# Residue substitutions at the interface of a helical minibinder and a *Frankia* plasmid stabilization protein

## The starting design and how it sits

The target was a plasmid stabilization protein from *Frankia*, and the binder was an 87-residue helical minibinder. Structures and outcomes alike were computed with a prediction model; nothing was measured.

Target sequence: MSDLYDVQWSRSARRAIAEELPESVASAVLKLATGPLREEPRRVGKPLHEPFDGLWSARRATYRVIYSIDDDKRLVMIEMVKRRRHSYRP

Starting design: MTREQRRELRRAKRELRRATREYALASIENERSGGRGLEALDRARRRMFDAFGDYADAVYDVTGDDDEAFRKAHEVAESVTAEVLRE

A model of the two together, with the target as the first chain:
Amino acid sequence: MSDLYDVQWSRSARRAIAEELPESVASAVLKLATGPLREEPRRVGKPLHEPFDGLWSARRATYRVIYSIDDDKRLVMIEMVKRRRHSYRP
Amino acid sequence: MTREQRRELRRAKRELRRATREYALASIENERSGGRGLEALDRARRRMFDAFGDYADAVYDVTGDDDEAFRKAHEVAESVTAEVLRE
Repeated sequence: MSDLYDVQWSRSARRAIAEELPESVASAVLKLATGPLREEPRRVGKPLHEPFDGLWSARRATYRVIYSIDDDKRLVMIEMVKRRRHSYRP
Repeated sequence: MTREQRRELRRAKRELRRATREYALASIENERSGGRGLEALDRARRRMFDAFGDYADAVYDVTGDDDEAFRKAHEVAESVTAEVLRE
């Protein structure tokens, strides 16, 4: 039996997906969230230390996702999604 | 390391130091007030959160080493917190 986590998004994370990220980056984040993050959230990223105890960070080529895992509710909360910085100064 | 990367490292480190100080001070105040500063503490934590990620990304862009990036960001945060607690 495979027990998947439900995934929820903070207001900031939803705005990033809908409005701020390039479409290709947002699509990549959604694929992470609907696949590996639901299946094995502890393998997707690395746990953070104080003062961010309870939070996890996953870095990929173009973005970073911060999330928490609640095993009692079987919930992954995506707290923040941020495009990794690029130089925009020609 | 490029000139742009060096500038971003300095900027992001400075912001992480500032945000960490604000969070540490808000944490002390929340504790002294018996929890009445919780909203301010939450805002400070979110700001520190953003600054922490920016600095770690800046380190990663130079080193290509995610473990080092997180370690260095934690070192900055721990150093600033210790400074505040000594005050």

In the starting model, helix 2 of the binder supplied most of the contacts. Its Met48, Phe49 and Phe52 lay against a nonpolar patch on the target that included Pro51, Phe52, Leu55 and Ile66. Further along the same helix, the binder's Asp50, Asp54, Asp57 and Asp61 faced basic target residues, namely Arg64, Lys82 and Arg84, while its Tyr60 contacted target Arg59. Helix 1 added Tyr23 against target Pro51, and helix 3 added Asp66, Asp67, Phe70 and His74 around target residues 46 to 59. Each candidate below was compared with the parent, meaning the best design up to that point.

## The middle of helix 2 and its neighbors

The first candidate carried alanine 56 to valine, in helix 2. Ala56 had no steady contact with the target. The substitution was predicted to make binding worse, and the parent was kept. Val56 only grazed target Arg64, while the binder's Asp61 lost its salt bridge with target Arg84. That lost charge pair may explain the result.

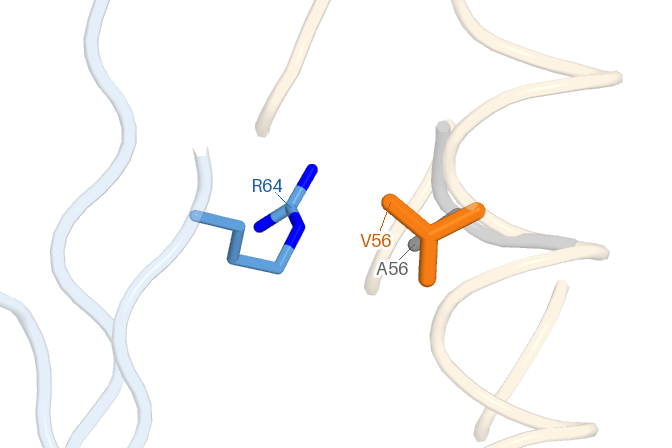
Alanine 56 to valine near target Arg64, with the old side chain in gray, the new one in orange and the target in blue. Dashes in these pictures mark polar contacts in a single prediction; the description keeps to bonds found in a majority of the models.

The next candidate combined tyrosine 23 to valine, in helix 1, with aspartate 66 to glutamine, in helix 3. Tyr23 had rested on target Pro51, and Asp66 had formed a salt bridge with target Arg59. Together the substitutions were expected to hurt binding badly, so the parent stayed. The model settled on no reliable placement, leaving no new contacts to read. The pair removed an aromatic ring and a negative charge, and either loss could have contributed.

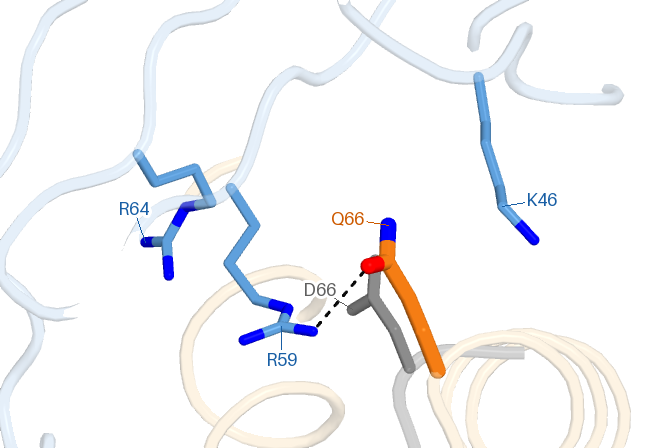
Aspartate 66 to glutamine, with target residues Lys46, Arg59 and Arg64.

Another paired candidate changed two helix 2 residues: arginine 45 to asparagine and aspartate 57 to threonine. The Arg45 side chain had hydrogen-bonded to the backbone of target Pro51, while Asp57 had formed salt bridges with target Arg64 and Arg84. The modelled interaction became much weaker, and the parent was retained. Again the predicted placement was too uncertain to interpret. Threonine cannot replace aspartate's charge beside arginines, but the share of each substitution is unknown.

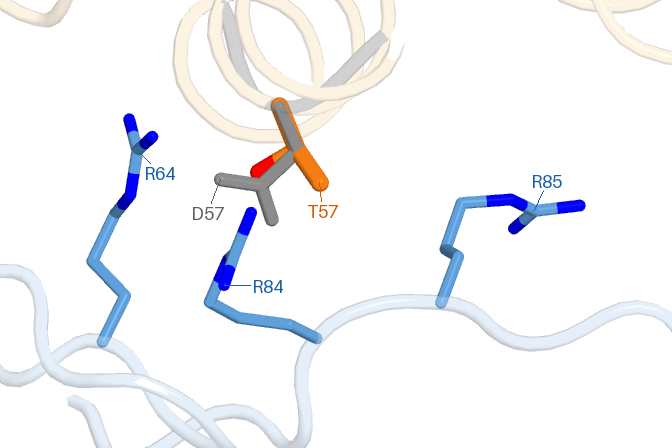
Aspartate 57 to threonine, laid onto the earlier design's pose, with target residues Arg64, Arg84 and Arg85.

## Helix 1 near target Arg85, and position 56

Glutamate 8 to tyrosine was the next substitution. Glu8, in helix 1, had made only slight contact with target Arg85. The candidate was predicted to bind worse than the parent, which was kept. Tyr8 found no steady partner, and the binder's Asp61 lost its salt bridge with target Arg84, although His74 gained contacts with target Leu48 and His49. Removing a negative charge near Arg85 is a plausible cause.

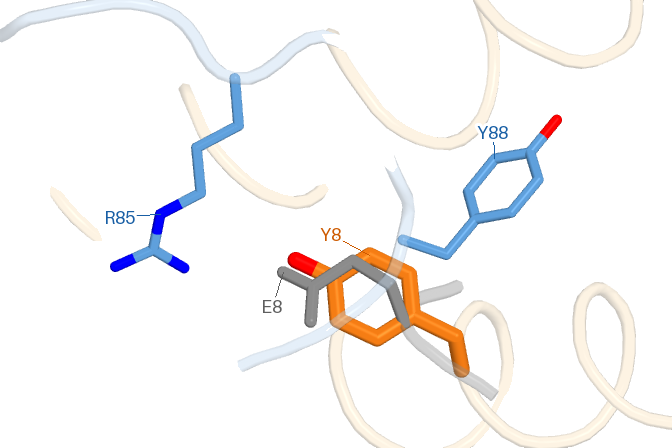
Glutamate 8 to tyrosine, with target residues Arg85 and Tyr88.

Position 56 was then revisited with alanine 56 to phenylalanine, the alanine still having no steady contact of its own. The predicted binding was essentially unchanged, and the substitution was not carried forward. Phe56 lay against target Lys82, but the whole binder adopted a different pose. The contacts do not show why this larger side chain was tolerated when valine was not.

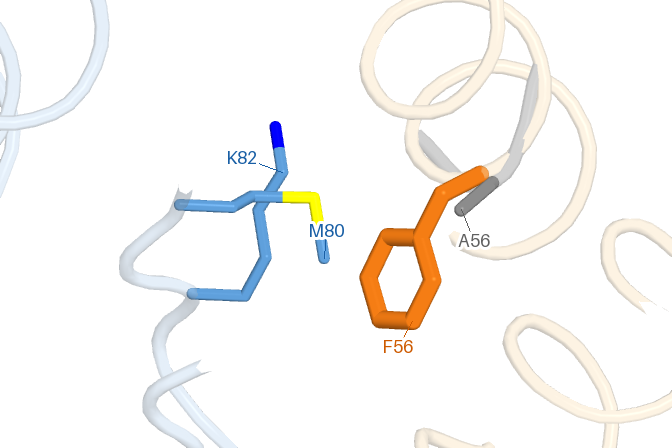
Alanine 56 to phenylalanine, with the old binder laid onto the new pose and target residues Met80 and Lys82.

## Aromatic residues around target Phe52

Phenylalanine 52 to leucine tested a helix 2 residue that had rested on the target's own Phe52. The modelled interaction got weaker, and the parent stayed. No dependable pose emerged for Leu52. Leucine is nonpolar but has no aromatic ring, which may matter opposite another phenylalanine.

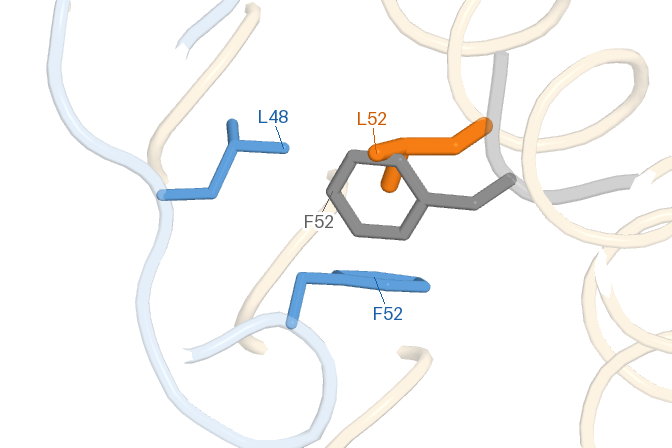
Phenylalanine 52 to leucine, with target residues Leu48 and Phe52.

The following candidate paired phenylalanine 49 to tyrosine, in helix 2, with phenylalanine 70 to asparagine, in helix 3. Phe49 had contacted target Phe52, Leu55 and Ile66; Phe70 had contacted target Leu48 and Ser57. Together they were expected to hurt, and the parent was unchanged. The model gave no trustworthy placement. Both substitutions brought polar groups to largely nonpolar surroundings, but their effects cannot be separated.

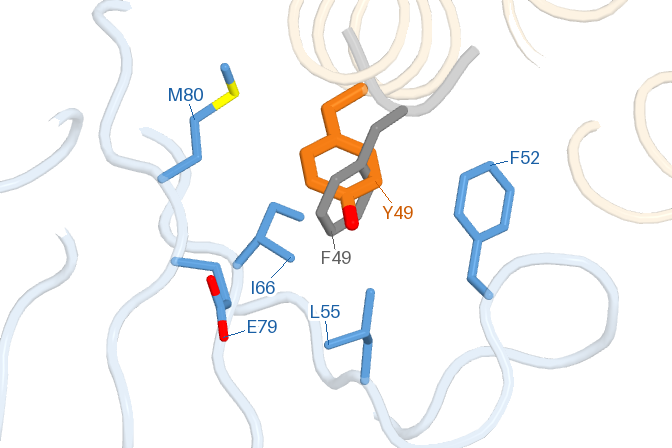
Phenylalanine 49 to tyrosine, with target residues Phe52, Leu55, Ile66, Glu79 and Met80.

Phenylalanine 49 to valine came next, joined by tyrosine 60 to tryptophan, also in helix 2. Phe49 still had the contacts just described, and Tyr60 both hydrogen-bonded to target Arg59 and lay against it. This candidate was predicted to bind much better and became the parent. Val49 contacted target Phe52 and Met80, while Trp60 touched target Arg59 and Arg89. The binder's Asp50 gained a salt bridge and a backbone hydrogen bond to target Arg64. The smaller residue at 49 may have allowed a closer fit, though this candidate alone could not separate the two substitutions.

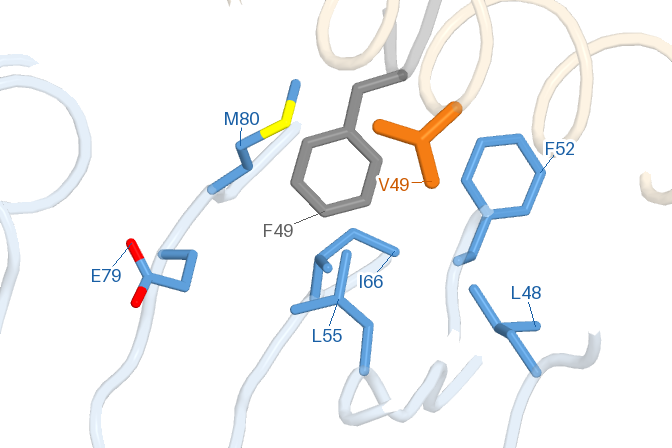
Phenylalanine 49 to valine, with target residues Leu48, Phe52, Leu55, Ile66, Glu79 and Met80.

On this new parent, phenylalanine 52 was changed to tryptophan. Phe52 was still in contact with target Phe52. The substitution was predicted to bind worse and was dropped. Trp52 kept that contact and added target Leu48, but Asp50 lost its backbone hydrogen bond to target Arg64. The larger ring system may have disturbed the neighboring fit.

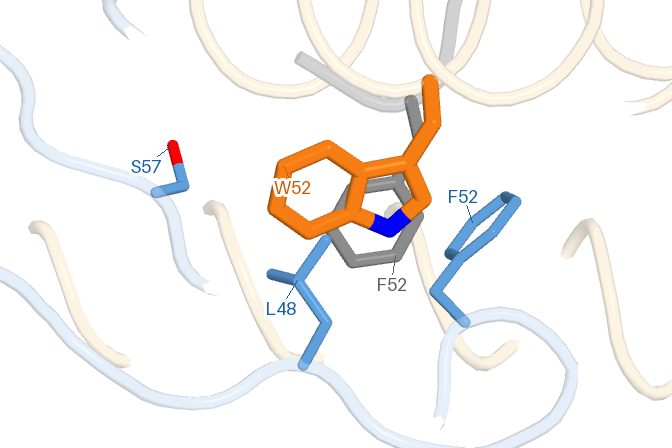
Phenylalanine 52 to tryptophan, with target residues Leu48, Phe52 and Ser57.

## The side facing the target's arginines

Alanine 56 to serine followed; in this parent, Ala56 just grazed target Arg59. Serine was expected to hurt, and the parent was kept. Ser56 had no steady contact, and the pose shifted. Asp50 lost both its links to target Arg64, while the binder's Asp66 and Asp67 picked up salt bridges with target Arg84 and Arg59. Losing the Asp50 links may have outweighed those gains.

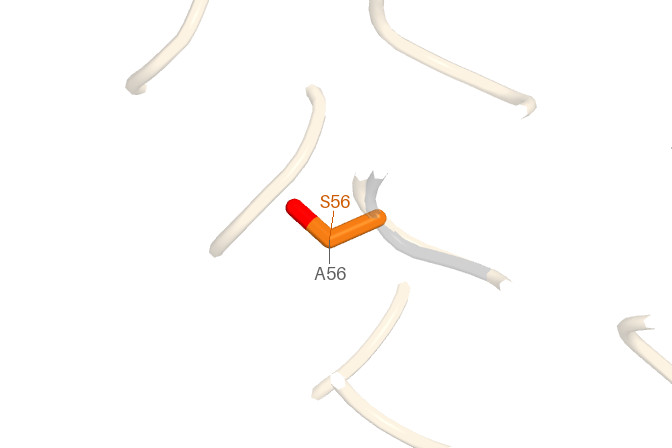
Alanine 56 to serine, with the old binder laid onto the new pose; no target residue is close enough to be drawn.

Aspartate 57 to histidine altered a residue that now formed salt bridges with target Arg59, Arg64 and Arg84. Binding was predicted to become worse, so the parent remained. In a different overall pose, His57 had no steady contact with the target. Losing a negative charge amid three arginines is the likeliest reason.

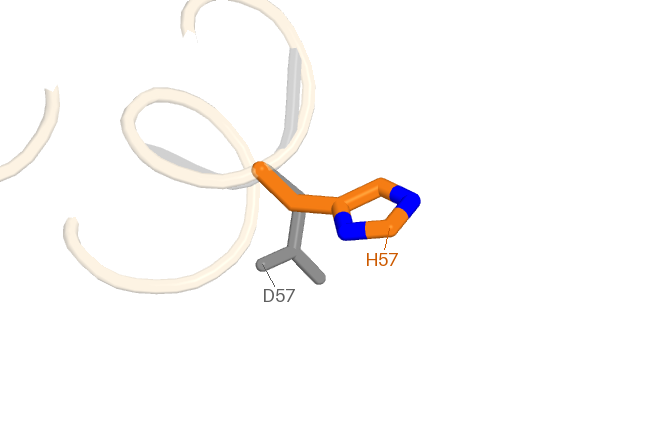
Aspartate 57 to histidine, with the old binder laid onto the new pose; no target residue is close enough to be drawn.

Tryptophan 60 to tyrosine restored the starting residue at a position where Trp60 had touched target Arg59 and Arg89. The modelled interaction got stronger, and this candidate became the parent. Tyr60 kept Arg59 but gave up Arg89; the binder's Asp66 gained a salt bridge with target Lys46, and its Phe70 lost target Ser57. The smaller ring may suit this spot better. Because the parent now differed from the starting design only by Val49, the earlier predicted gain can be assigned to valine, with Trp60 having held it back.

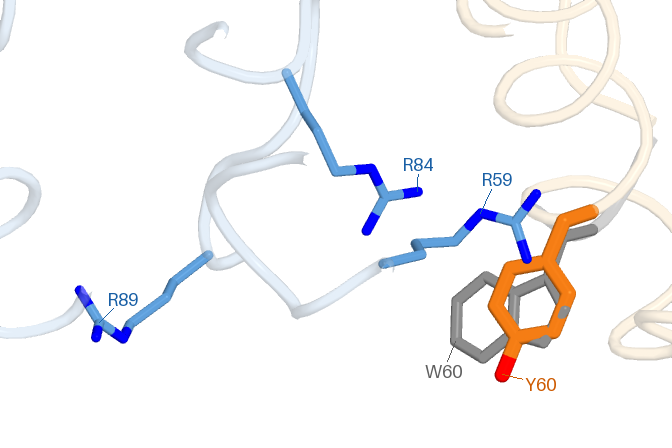
Tryptophan 60 to tyrosine, with target residues Arg59, Arg84 and Arg89.

## The start of helix 1 and the first half of helix 2

Glutamate 4 to tryptophan was placed near the beginning of helix 1, where Glu4 had no steady contact. No real change in binding was predicted, and the substitution was not adopted. Trp4 made no steady contact either, which fits the neutral result.

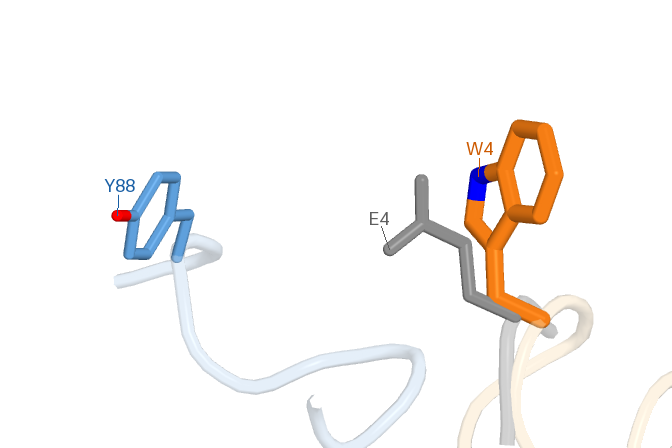
Glutamate 4 to tryptophan, with target residue Tyr88.

Valine 49 to serine then tested the side chain resting on target Phe52 and Met80. It was predicted to bind much worse, and the parent stayed. Ser49 kept Phe52 but lost Met80. A small polar group probably suits this nonpolar patch poorly.

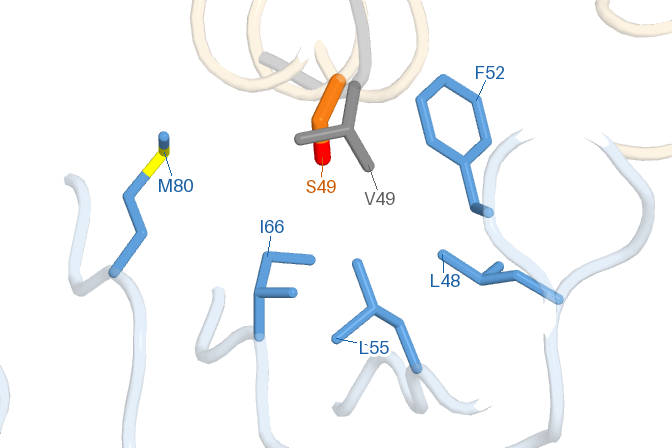
Valine 49 to serine, with target residues Leu48, Phe52, Leu55, Ile66 and Met80.

The next candidate joined arginine 46 to phenylalanine, in helix 2, with aspartate 66 to glutamate, in helix 3. Arg46 had formed a salt bridge with target Glu79; Asp66 had formed salt bridges with target Lys46 and Arg59. The pair was expected to help, and it became the parent. Phe46 lay against target Leu55, Glu79 and Met80. Glu66 kept both salt bridges and added contact along Arg59, while Asp50 lost its contact along target Lys82. Extra nonpolar contact and a retained negative charge both fit the gain, but neither substitution was tested alone.

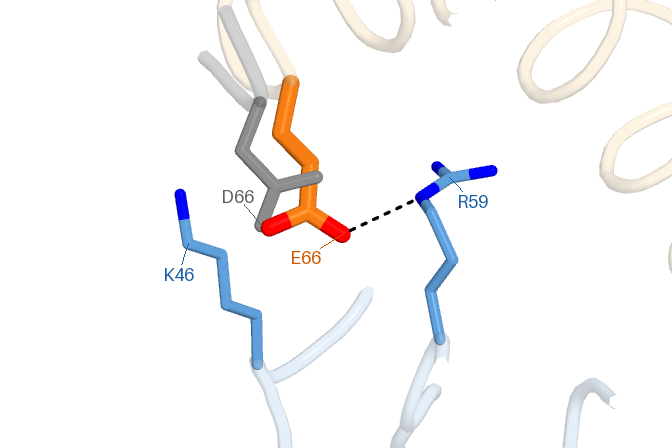
Aspartate 66 to glutamate, with target residues Lys46 and Arg59.

Valine 49 to isoleucine again addressed the residue against target Phe52. Binding was predicted to be much worse, and the parent was kept. Ile49 also reached target Ile66, but the binder's Phe46 lost target Leu55. Even this slightly larger side chain may crowd its surroundings.

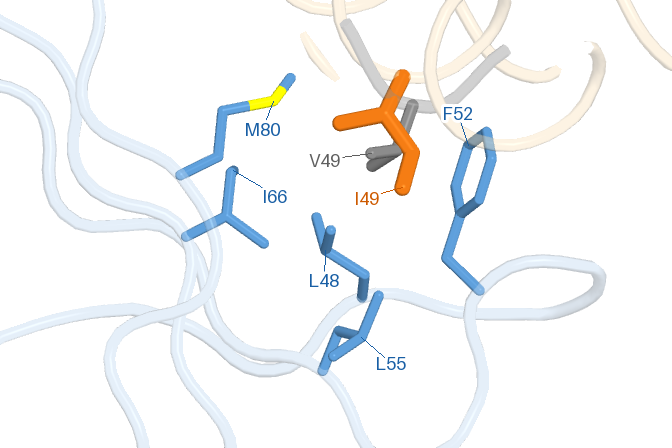
Valine 49 to isoleucine, with target residues Leu48, Phe52, Leu55, Ile66 and Met80.

## The final design

The best design overall was the parent carrying Phe46, Val49 and Glu66. It was predicted to bind much better than the starting design, with a confidently modelled interface.

Final design: MTREQRRELRRAKRELRRATREYALASIENERSGGRGLEALDRARFRMVDAFGDYADAVYDVTGDEDEAFRKAHEVAESVTAEVLRE

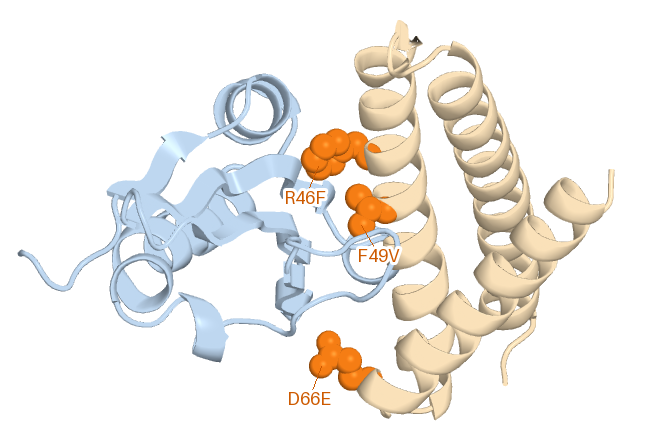
The whole final complex, with the target in pale blue, the binder in pale orange and the side chains that differ from the start as orange spheres.

## What this target wants from a binder

The predictions favor a helix that sets compact nonpolar and aromatic side chains against the patch around target Phe52, Leu55 and Met80, then turns acids toward the neighboring arginines and lysines.

Position 49 was the most exacting. Valine was favored over phenylalanine, serine and isoleucine, which points to a small, branched, nonpolar side chain. At position 52, phenylalanine was favored over both leucine and tryptophan, suggesting an aromatic ring of moderate size. Tyrosine was favored over tryptophan at position 60, beside target Arg59.

Position 57 calls for aspartate: histidine was predicted to be worse, and threonine fared badly too, though only alongside a change at Arg45. Glutamate is favored at position 8, near target Arg85. Phe46 and Glu66 look useful together, but their separate shares are unknown, as are those of Tyr23, Arg45 and Phe70, which were changed only in pairs.

Position 56 follows no simple size rule, so alanine is just the safe choice there, while position 4 appears indifferent. What the predictions advise against is extra bulk or polarity at position 49, and the loss of acids that face the target's basic residues.